# Side-chain swaps in a nanobody against a Caudoviricetes helix-turn-helix protein

The target is a helix-turn-helix DNA binding domain protein from unclassified Caudoviricetes.

Target sequence: MAEHNAPLTPARLEKRRELVAAKVTLNGERAVIGGVRNAFATVTSLESGLSCEWAWETVERIVKRDGKFKS

Starting nanobody, numbered sequentially along the chain: QVQLQESGGGLVQAGGSLRLSCAASGSISSDDEMGWYRQAPGKQREFVAISRNGHTLYAGSVKGRFTISRDNAKNTVYLQMNSLEPEDTAVYYCNVNKDYDRYWGQGTQVTVSA

A model of the two together, with the target as the first chain:
Amino acid sequence: MAEHNAPLTPARLEKRRELVAAKVTLNGERAVIGGVRNAFATVTSLESGLSCEWAWETVERIVKRDGKFKS
Amino acid sequence: QVQLQESGGGLVQAGGSLRLSCAASGSISSDDEMGWYRQAPGKQREFVAISRNGHTLYAGSVKGRFTISRDNAKNTVYLQMNSLEPEDTAVYYCNVNKDYDRYWGQGTQVTVSA
Repeated sequence: MAEHNAPLTPARLEKRRELVAAKVTLNGERAVIGGVRNAFATVTSLESGLSCEWAWETVERIVKRDGKFKS
Repeated sequence: QVQLQESGGGLVQAGGSLRLSCAASGSISSDDEMGWYRQAPGKQREFVAISRNGHTLYAGSVKGRFTISRDNAKNTVYLQMNSLEPEDTAVYYCNVNKDYDRYWGQGTQVTVSA
């Protein structure tokens, strides 16, 4: 399986830490973004435990556009 | 450890259907998440569908066309793909999320021709 492998610099890590503070929902439930050191972000529902991986570029784009991540 | 084997990929014309299967070895319960991701050439892997304890979630691009199901007695998850489009062409990967660990299959190729 191929992954996008841009280097995880300190600046990129700090940006991800800012993203995880965003308000997020998954399937209408409160959720959290995690995996700041991983190749992909994880978005996990606090209610159902459903958890999916998203490319960090996708999470960044949606949060910057909408001020939150919603799927 | 969990080992995954996908099957059911192939070549299909647009508008057609395929059903993917993924059998898991090892100890899997209904609390473990099973699902599907896909990756087209030159693109990042993207979420398709996941299932855990009767809850399901679909990517917006496939909702209404794809259906995930699972047979917990067989440790198997399925993806019924209807109304296929050329943009669905990708390698489809089975995924299990167990105890905060993710396990991946080797993938099965789906090719949708115009």

All structures and binding effects here are computed predictions, not experimental findings.

## H55P

H55P on the binder sends predicted binding far below that of the starting design. His55, in CDR2, rests against the target's Ser48 and Leu50, whereas the mutant has no reliable modelled pose. Proline removes the imidazole and constrains the backbone, and either change could unsettle the loop.

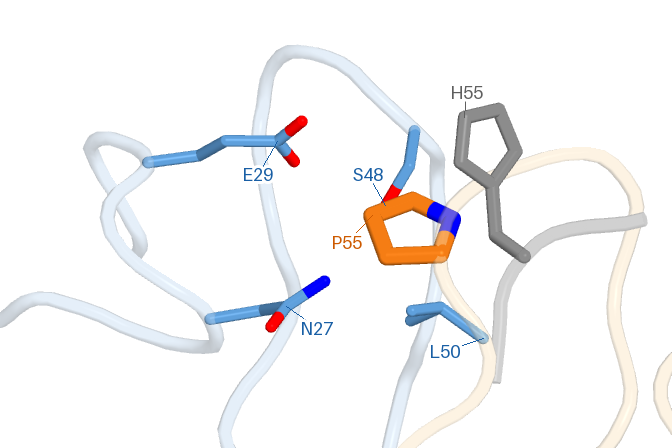
H55P overlaid on the earlier pose, with the old side chain gray, the new one orange, and target residues Asn27, Glu29, Ser48 and Leu50 blue. These views use one predicted model apiece and draw its polar contacts as dashes; the discussion ignores those that don't recur across predictions.

## E33V+L57T

Predicted binding for E33V+L57T is much weaker than for the starting design. The binder's Glu33, in CDR1, hydrogen-bonds to the backbone of target Ser51, while its Leu57, in CDR2, lies against target Leu26 and Asn27. Valine cannot make that bond, and threonine is shorter and more polar than leucine. The mutant's placement is uncertain, and either swap could be responsible.

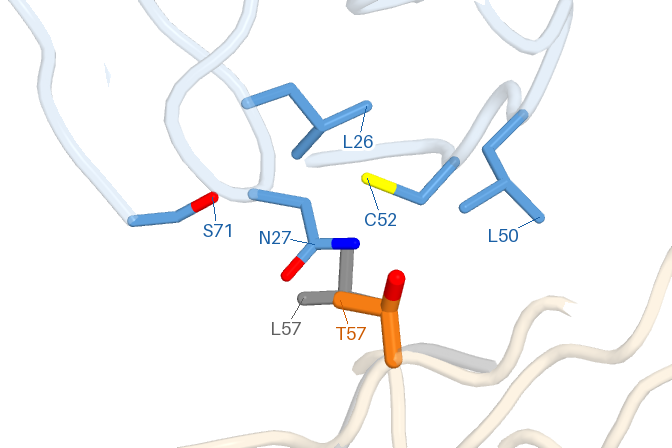
L57T overlaid on the earlier pose, near target Leu26, Asn27, Leu50, Cys52 and Ser71.

## N97W+R102S

Given N97W+R102S, the nanobody is expected to fall short of the starting design in binding. In CDR3, Asn97 only grazes target Ser51, but Arg102 hydrogen-bonds to that serine and forms a salt bridge with target Glu53. No convincing complex emerges for the mutant. The lost charge or the added bulk of tryptophan might explain this.

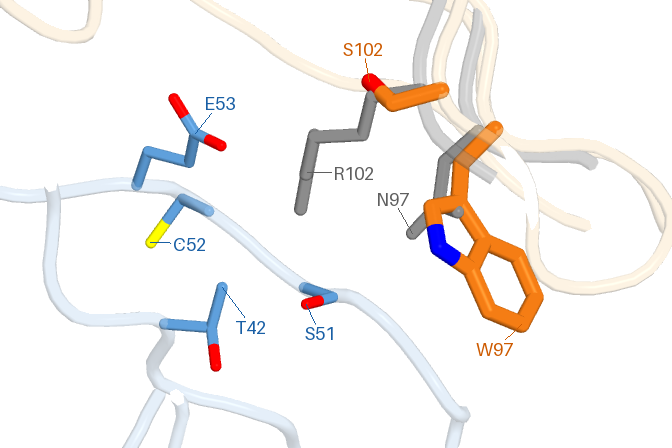
R102S and N97W overlaid on the earlier pose, near target Thr42, Ser51, Cys52 and Glu53.

## E33F

Modelled binding by the E33F mutant trails that of the starting design, and its pose is uncertain. Phenylalanine cannot accept the hydrogen bond that the binder's Glu33 takes from the backbone of target Ser51. This lone swap suggests that a greasy ring is a poor partner for an exposed strand edge.

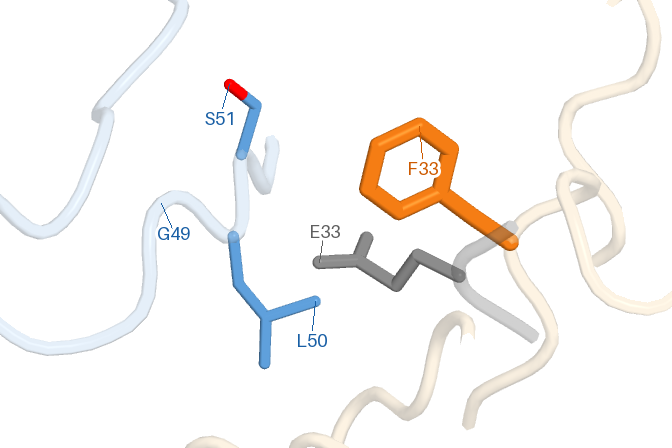
E33F beside target Gly49, Leu50 and Ser51.

## E33F+L57D

For E33F+L57D, the prediction is binding greatly weakened relative to the starting design, with no dependable pose. The drop exceeds that of E33F alone, so L57D appears to add harm. Aspartate puts a short, charged side chain where the binder's leucine met the hydrophobic Leu26 of the target.

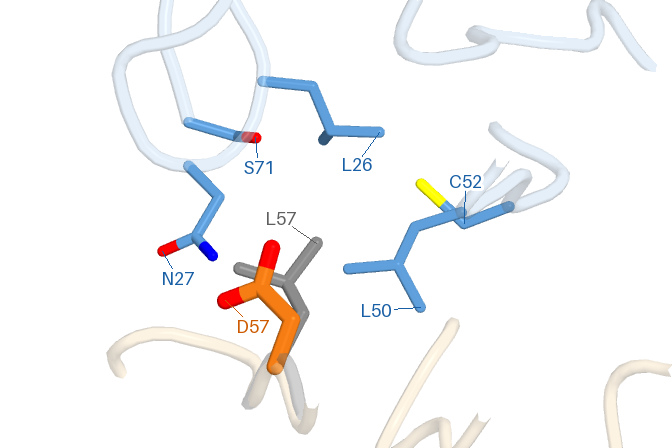
L57D overlaid on the earlier pose, near target Leu26, Asn27, Leu50, Cys52 and Ser71.

## L57E

Incorporating L57E is predicted to reduce affinity sharply compared with the starting design. The model no longer places the nanobody with confidence. Glutamate has enough length to stand in for leucine, but its carboxylate prefers water and probably cannot replace the nonpolar contact with target Leu26.

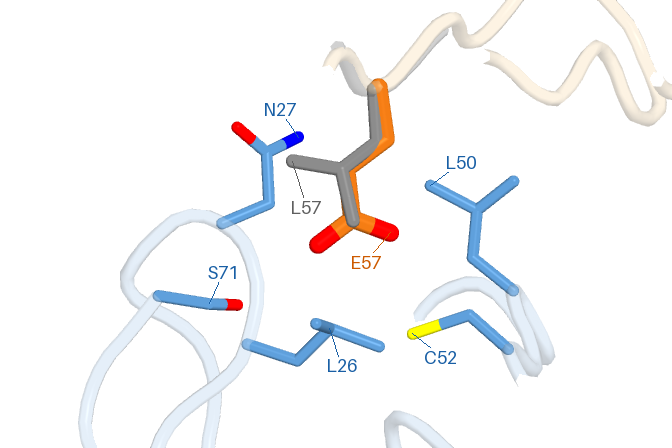
L57E overlaid on the earlier pose, near target Leu26, Asn27, Leu50, Cys52 and Ser71.

## R52N+R102N

With R52N+R102N on the binder, computed binding is far down on the starting design. Arg52, in CDR2, donates a hydrogen bond to the backbone of target Ser48, and Arg102 engages target Ser51 and Glu53. Asparagine can also donate hydrogen bonds, but lacks arginine's reach and charge. The mutant finds no settled position, and the two swaps' effects cannot be separated.

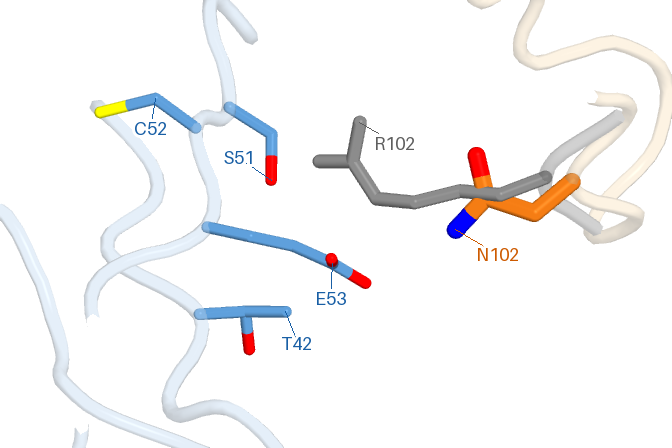
R102N overlaid on the earlier pose, near target Thr42, Ser51, Cys52 and Glu53.

## H55Y+L57I

Predicted binding strength for H55Y+L57I is much lower than for the starting design, and the pose is unreliable. Tyrosine brings a larger ring to the binder position facing target Ser48 and Leu50. Isoleucine stays hydrophobic beside target Leu26, but branches closer to the backbone than leucine does. Either change in shape may spoil the fit of CDR2.

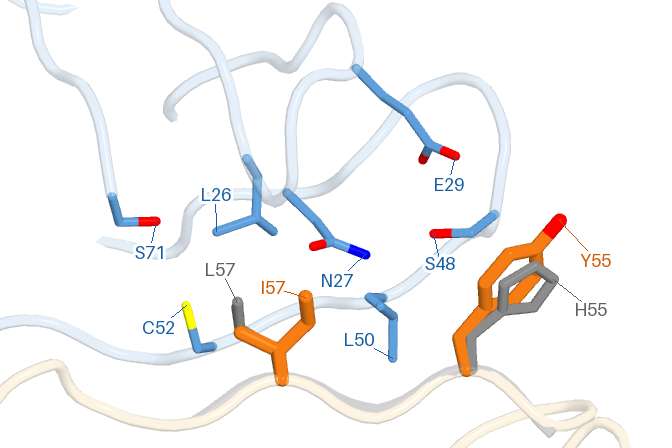
L57I and H55Y overlaid on the earlier pose, near target Leu26, Asn27, Glu29, Ser48, Leu50, Cys52 and Ser71.

## T56R

Given T56R, the nanobody is expected to surpass the starting design in binding. In CDR2, the old threonine brushes target Leu50, and the new arginine makes only glancing contact with target Asn27. These marginal contacts do not explain the gain. The swap is kept, making this mutant the best design so far.

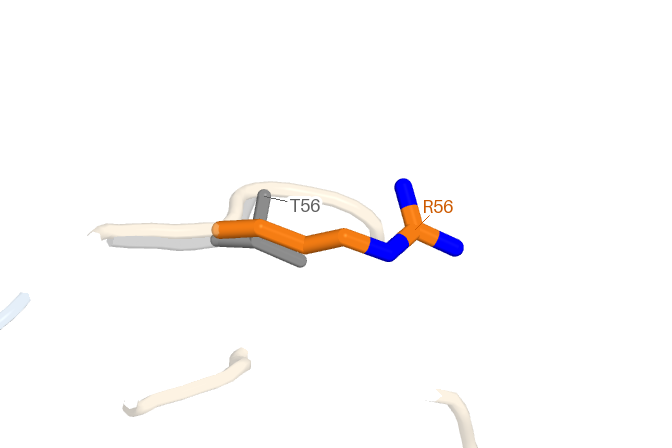
T56R, with no target residue close enough to be drawn.

## R56A+L57S

Modelled binding by R56A+L57S falls far behind that of the best design so far, without a credible pose. Alanine removes the binder's new arginine, while serine strips away most of the side chain that met target Leu26 and Asn27. The earlier L57E result makes the lost leucine a plausible cause, though both swaps may contribute.

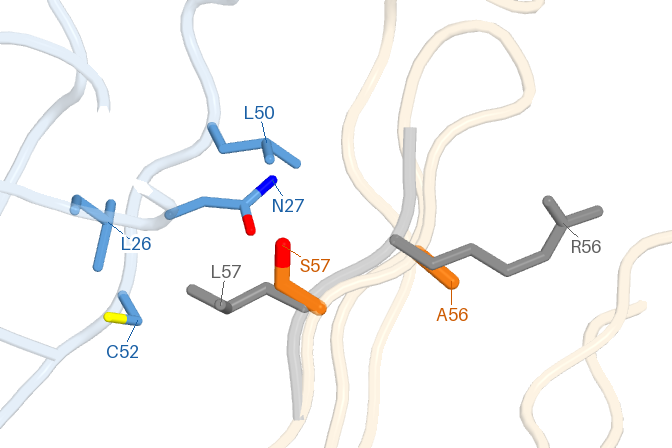
L57S and R56A overlaid on the earlier pose, near target Leu26, Asn27, Leu50 and Cys52.

## E33Q+R102Y

For E33Q+R102Y, computed binding is greatly weakened relative to the best design so far. Both original binder residues hydrogen-bond to target Ser51. Glutamine keeps glutamate's shape without its charge, and tyrosine cannot reproduce the salt bridge to target Glu53. With an uncertain pose and two swaps, this mutant does not show whether glutamine alone would be tolerated.

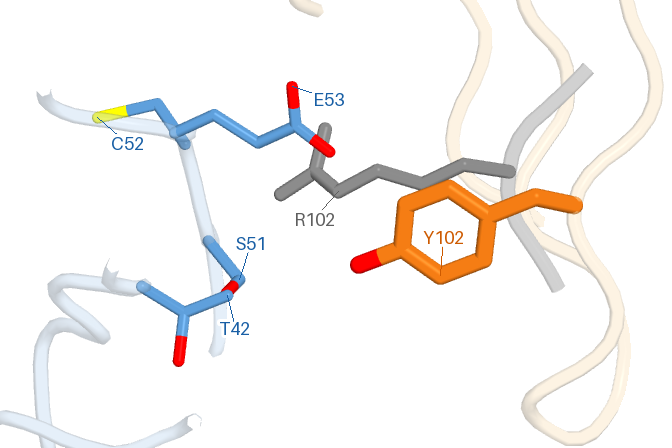
R102Y beside target Thr42, Ser51, Cys52 and Glu53.

## E33K

Incorporating E33K is predicted to cut affinity steeply from that of the best design so far, and leaves the binding position unresolved. Lysine reverses the charge and donates hydrogen bonds rather than accepting them. Like phenylalanine, it probably fails to satisfy the backbone of target Ser51 as the binder's glutamate does.

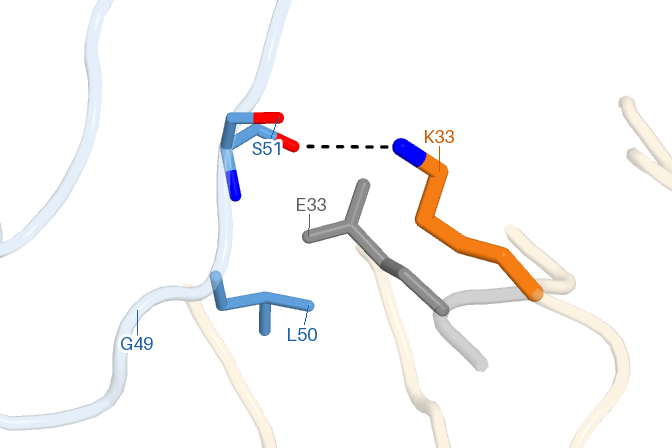
E33K beside target Gly49, Leu50 and Ser51.

## S51N

S51N on the binder takes predicted binding below that of the best design so far. At this CDR2 position, serine and asparagine alike only skim target Leu50. Elsewhere, binder Gln44 gains a hydrogen bond to target His4, and binder Leu57 gains contact with target Ser71. The contacts do not account for the decline, and show that added interactions need not mean a better design.

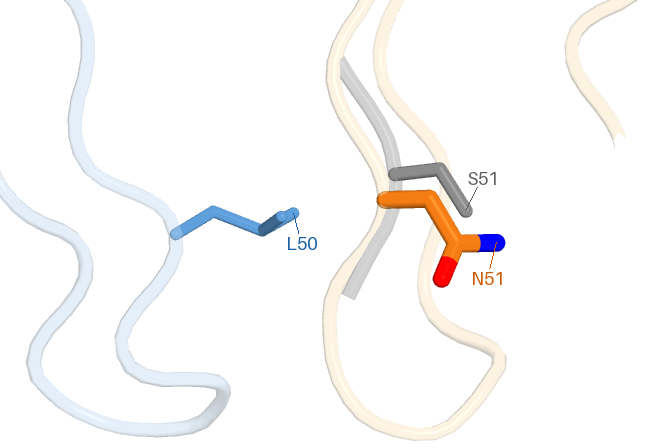
S51N beside target Leu50.

## E33W+R102N

Binding strength for E33W+R102N is predicted to be far lower than for the best design so far, with no trustworthy pose. Tryptophan replaces the binder's hydrogen-bond acceptor at target Ser51 with a bulky ring, and asparagine removes the charge paired with target Glu53. Either loss could undermine recognition of this strand.

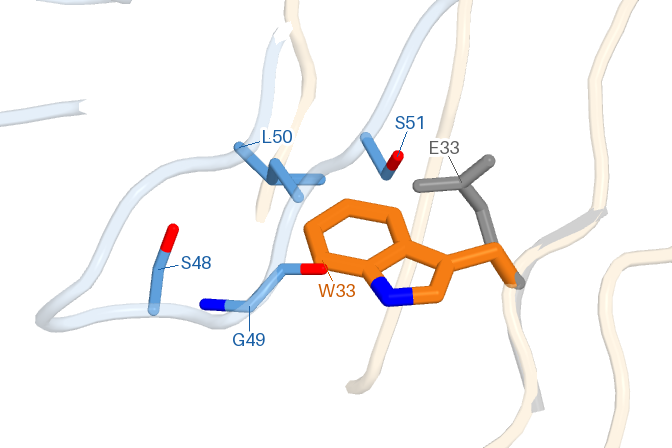
E33W overlaid on the earlier pose, near target Ser48, Gly49, Leu50 and Ser51.

## L57V

Given L57V, the nanobody is expected to fall well short of the best design so far in binding, and its placement becomes doubtful. Valine is hydrophobic, but shorter than leucine and branched nearer the backbone. Together with L57E, this suggests that contact with target Leu26 and Asn27 needs leucine's shape as well as its nonpolar character.

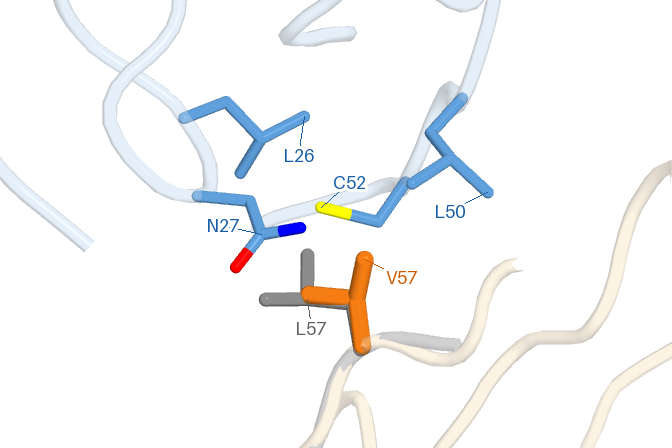
L57V overlaid on the earlier pose, near target Leu26, Asn27, Leu50 and Cys52.

## I50V+A59F

Modelled binding by I50V+A59F far surpasses that of the best design so far, and both CDR2 swaps are kept. The binder's Ala59 has no steady target contact, whereas Phe59 settles against target Trp54 and Thr58. Its Ile50 touches target Leu50 and Ser51, and the smaller Val50 retains only the leucine contact.

Nearby, the binder's Glu33 and Leu57 both gain contact with target Leu50. Glu33 trades close packing with target Ser51 for a hydrogen bond to its side chain, while binder Arg102 loses its bond to that serine's backbone. The phenyl ring plausibly covers unused hydrophobic surface, and valine may let its neighbors settle closer, but neither swap is tested alone.

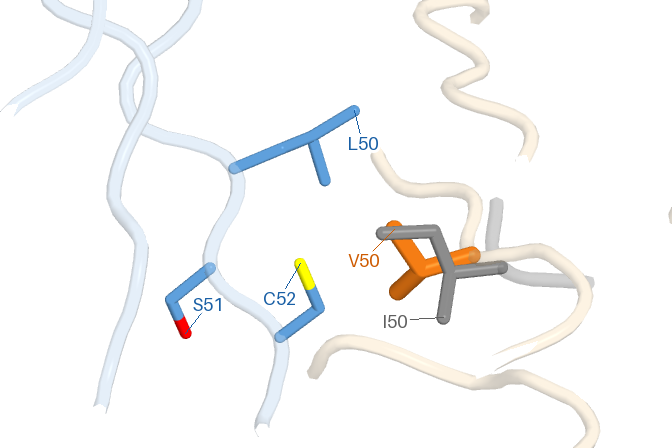
I50V beside target Leu50, Ser51 and Cys52.

## The resulting design and what the target favors

The best design overall carries I50V+T56R+A59F. It is predicted to bind far better than the starting nanobody, through an interface modelled with moderate confidence.

Final sequence: QVQLQESGGGLVQAGGSLRLSCAASGSISSDDEMGWYRQAPGKQREFVAVSRNGHRLYFGSVKGRFTISRDNAKNTVYLQMNSLEPEDTAVYYCNVNKDYDRYWGQGTQVTVSA

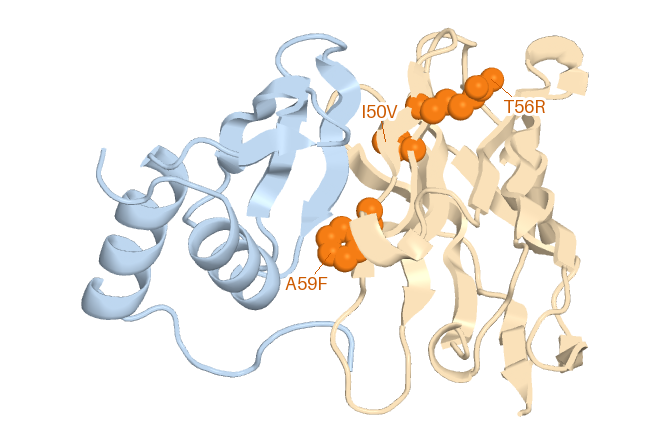
The whole final complex, with the target pale blue, the binder pale orange and the side chains that differ from the start as orange spheres.

The predictions favor a binder with polar partners for the target strand around Ser51 and Glu53. Binder Glu33 supplies a hydrogen-bond acceptor for Ser51, which Asn97 also engages. Binder Tyr37 bonds to the backbone of Glu53, and Arg45 and Arg102 pair with its charge. Binder Arg52 reaches the backbone of target Ser48. Every mutant lacking Arg52 or Arg102 fares worse, although neither is swapped alone, and Tyr37 and Arg45 are untested.

Around these bonds, the predictions favor well-fitted nonpolar contacts. Binder Leu57 meets target Leu26, Asn27 and Leu50, with Val50 and His55 also covering Leu50. The binder's aromatic Phe47 and Phe59 both contact target Trp54. The pairing of Val50 with Phe59 gives the largest predicted gain, and Arg56 helps for reasons its contacts leave unclear.

On the binder, the predictions argue against an aromatic or positive side chain at 33, a charged or shortened one at 57, proline at 55 and asparagine at 51.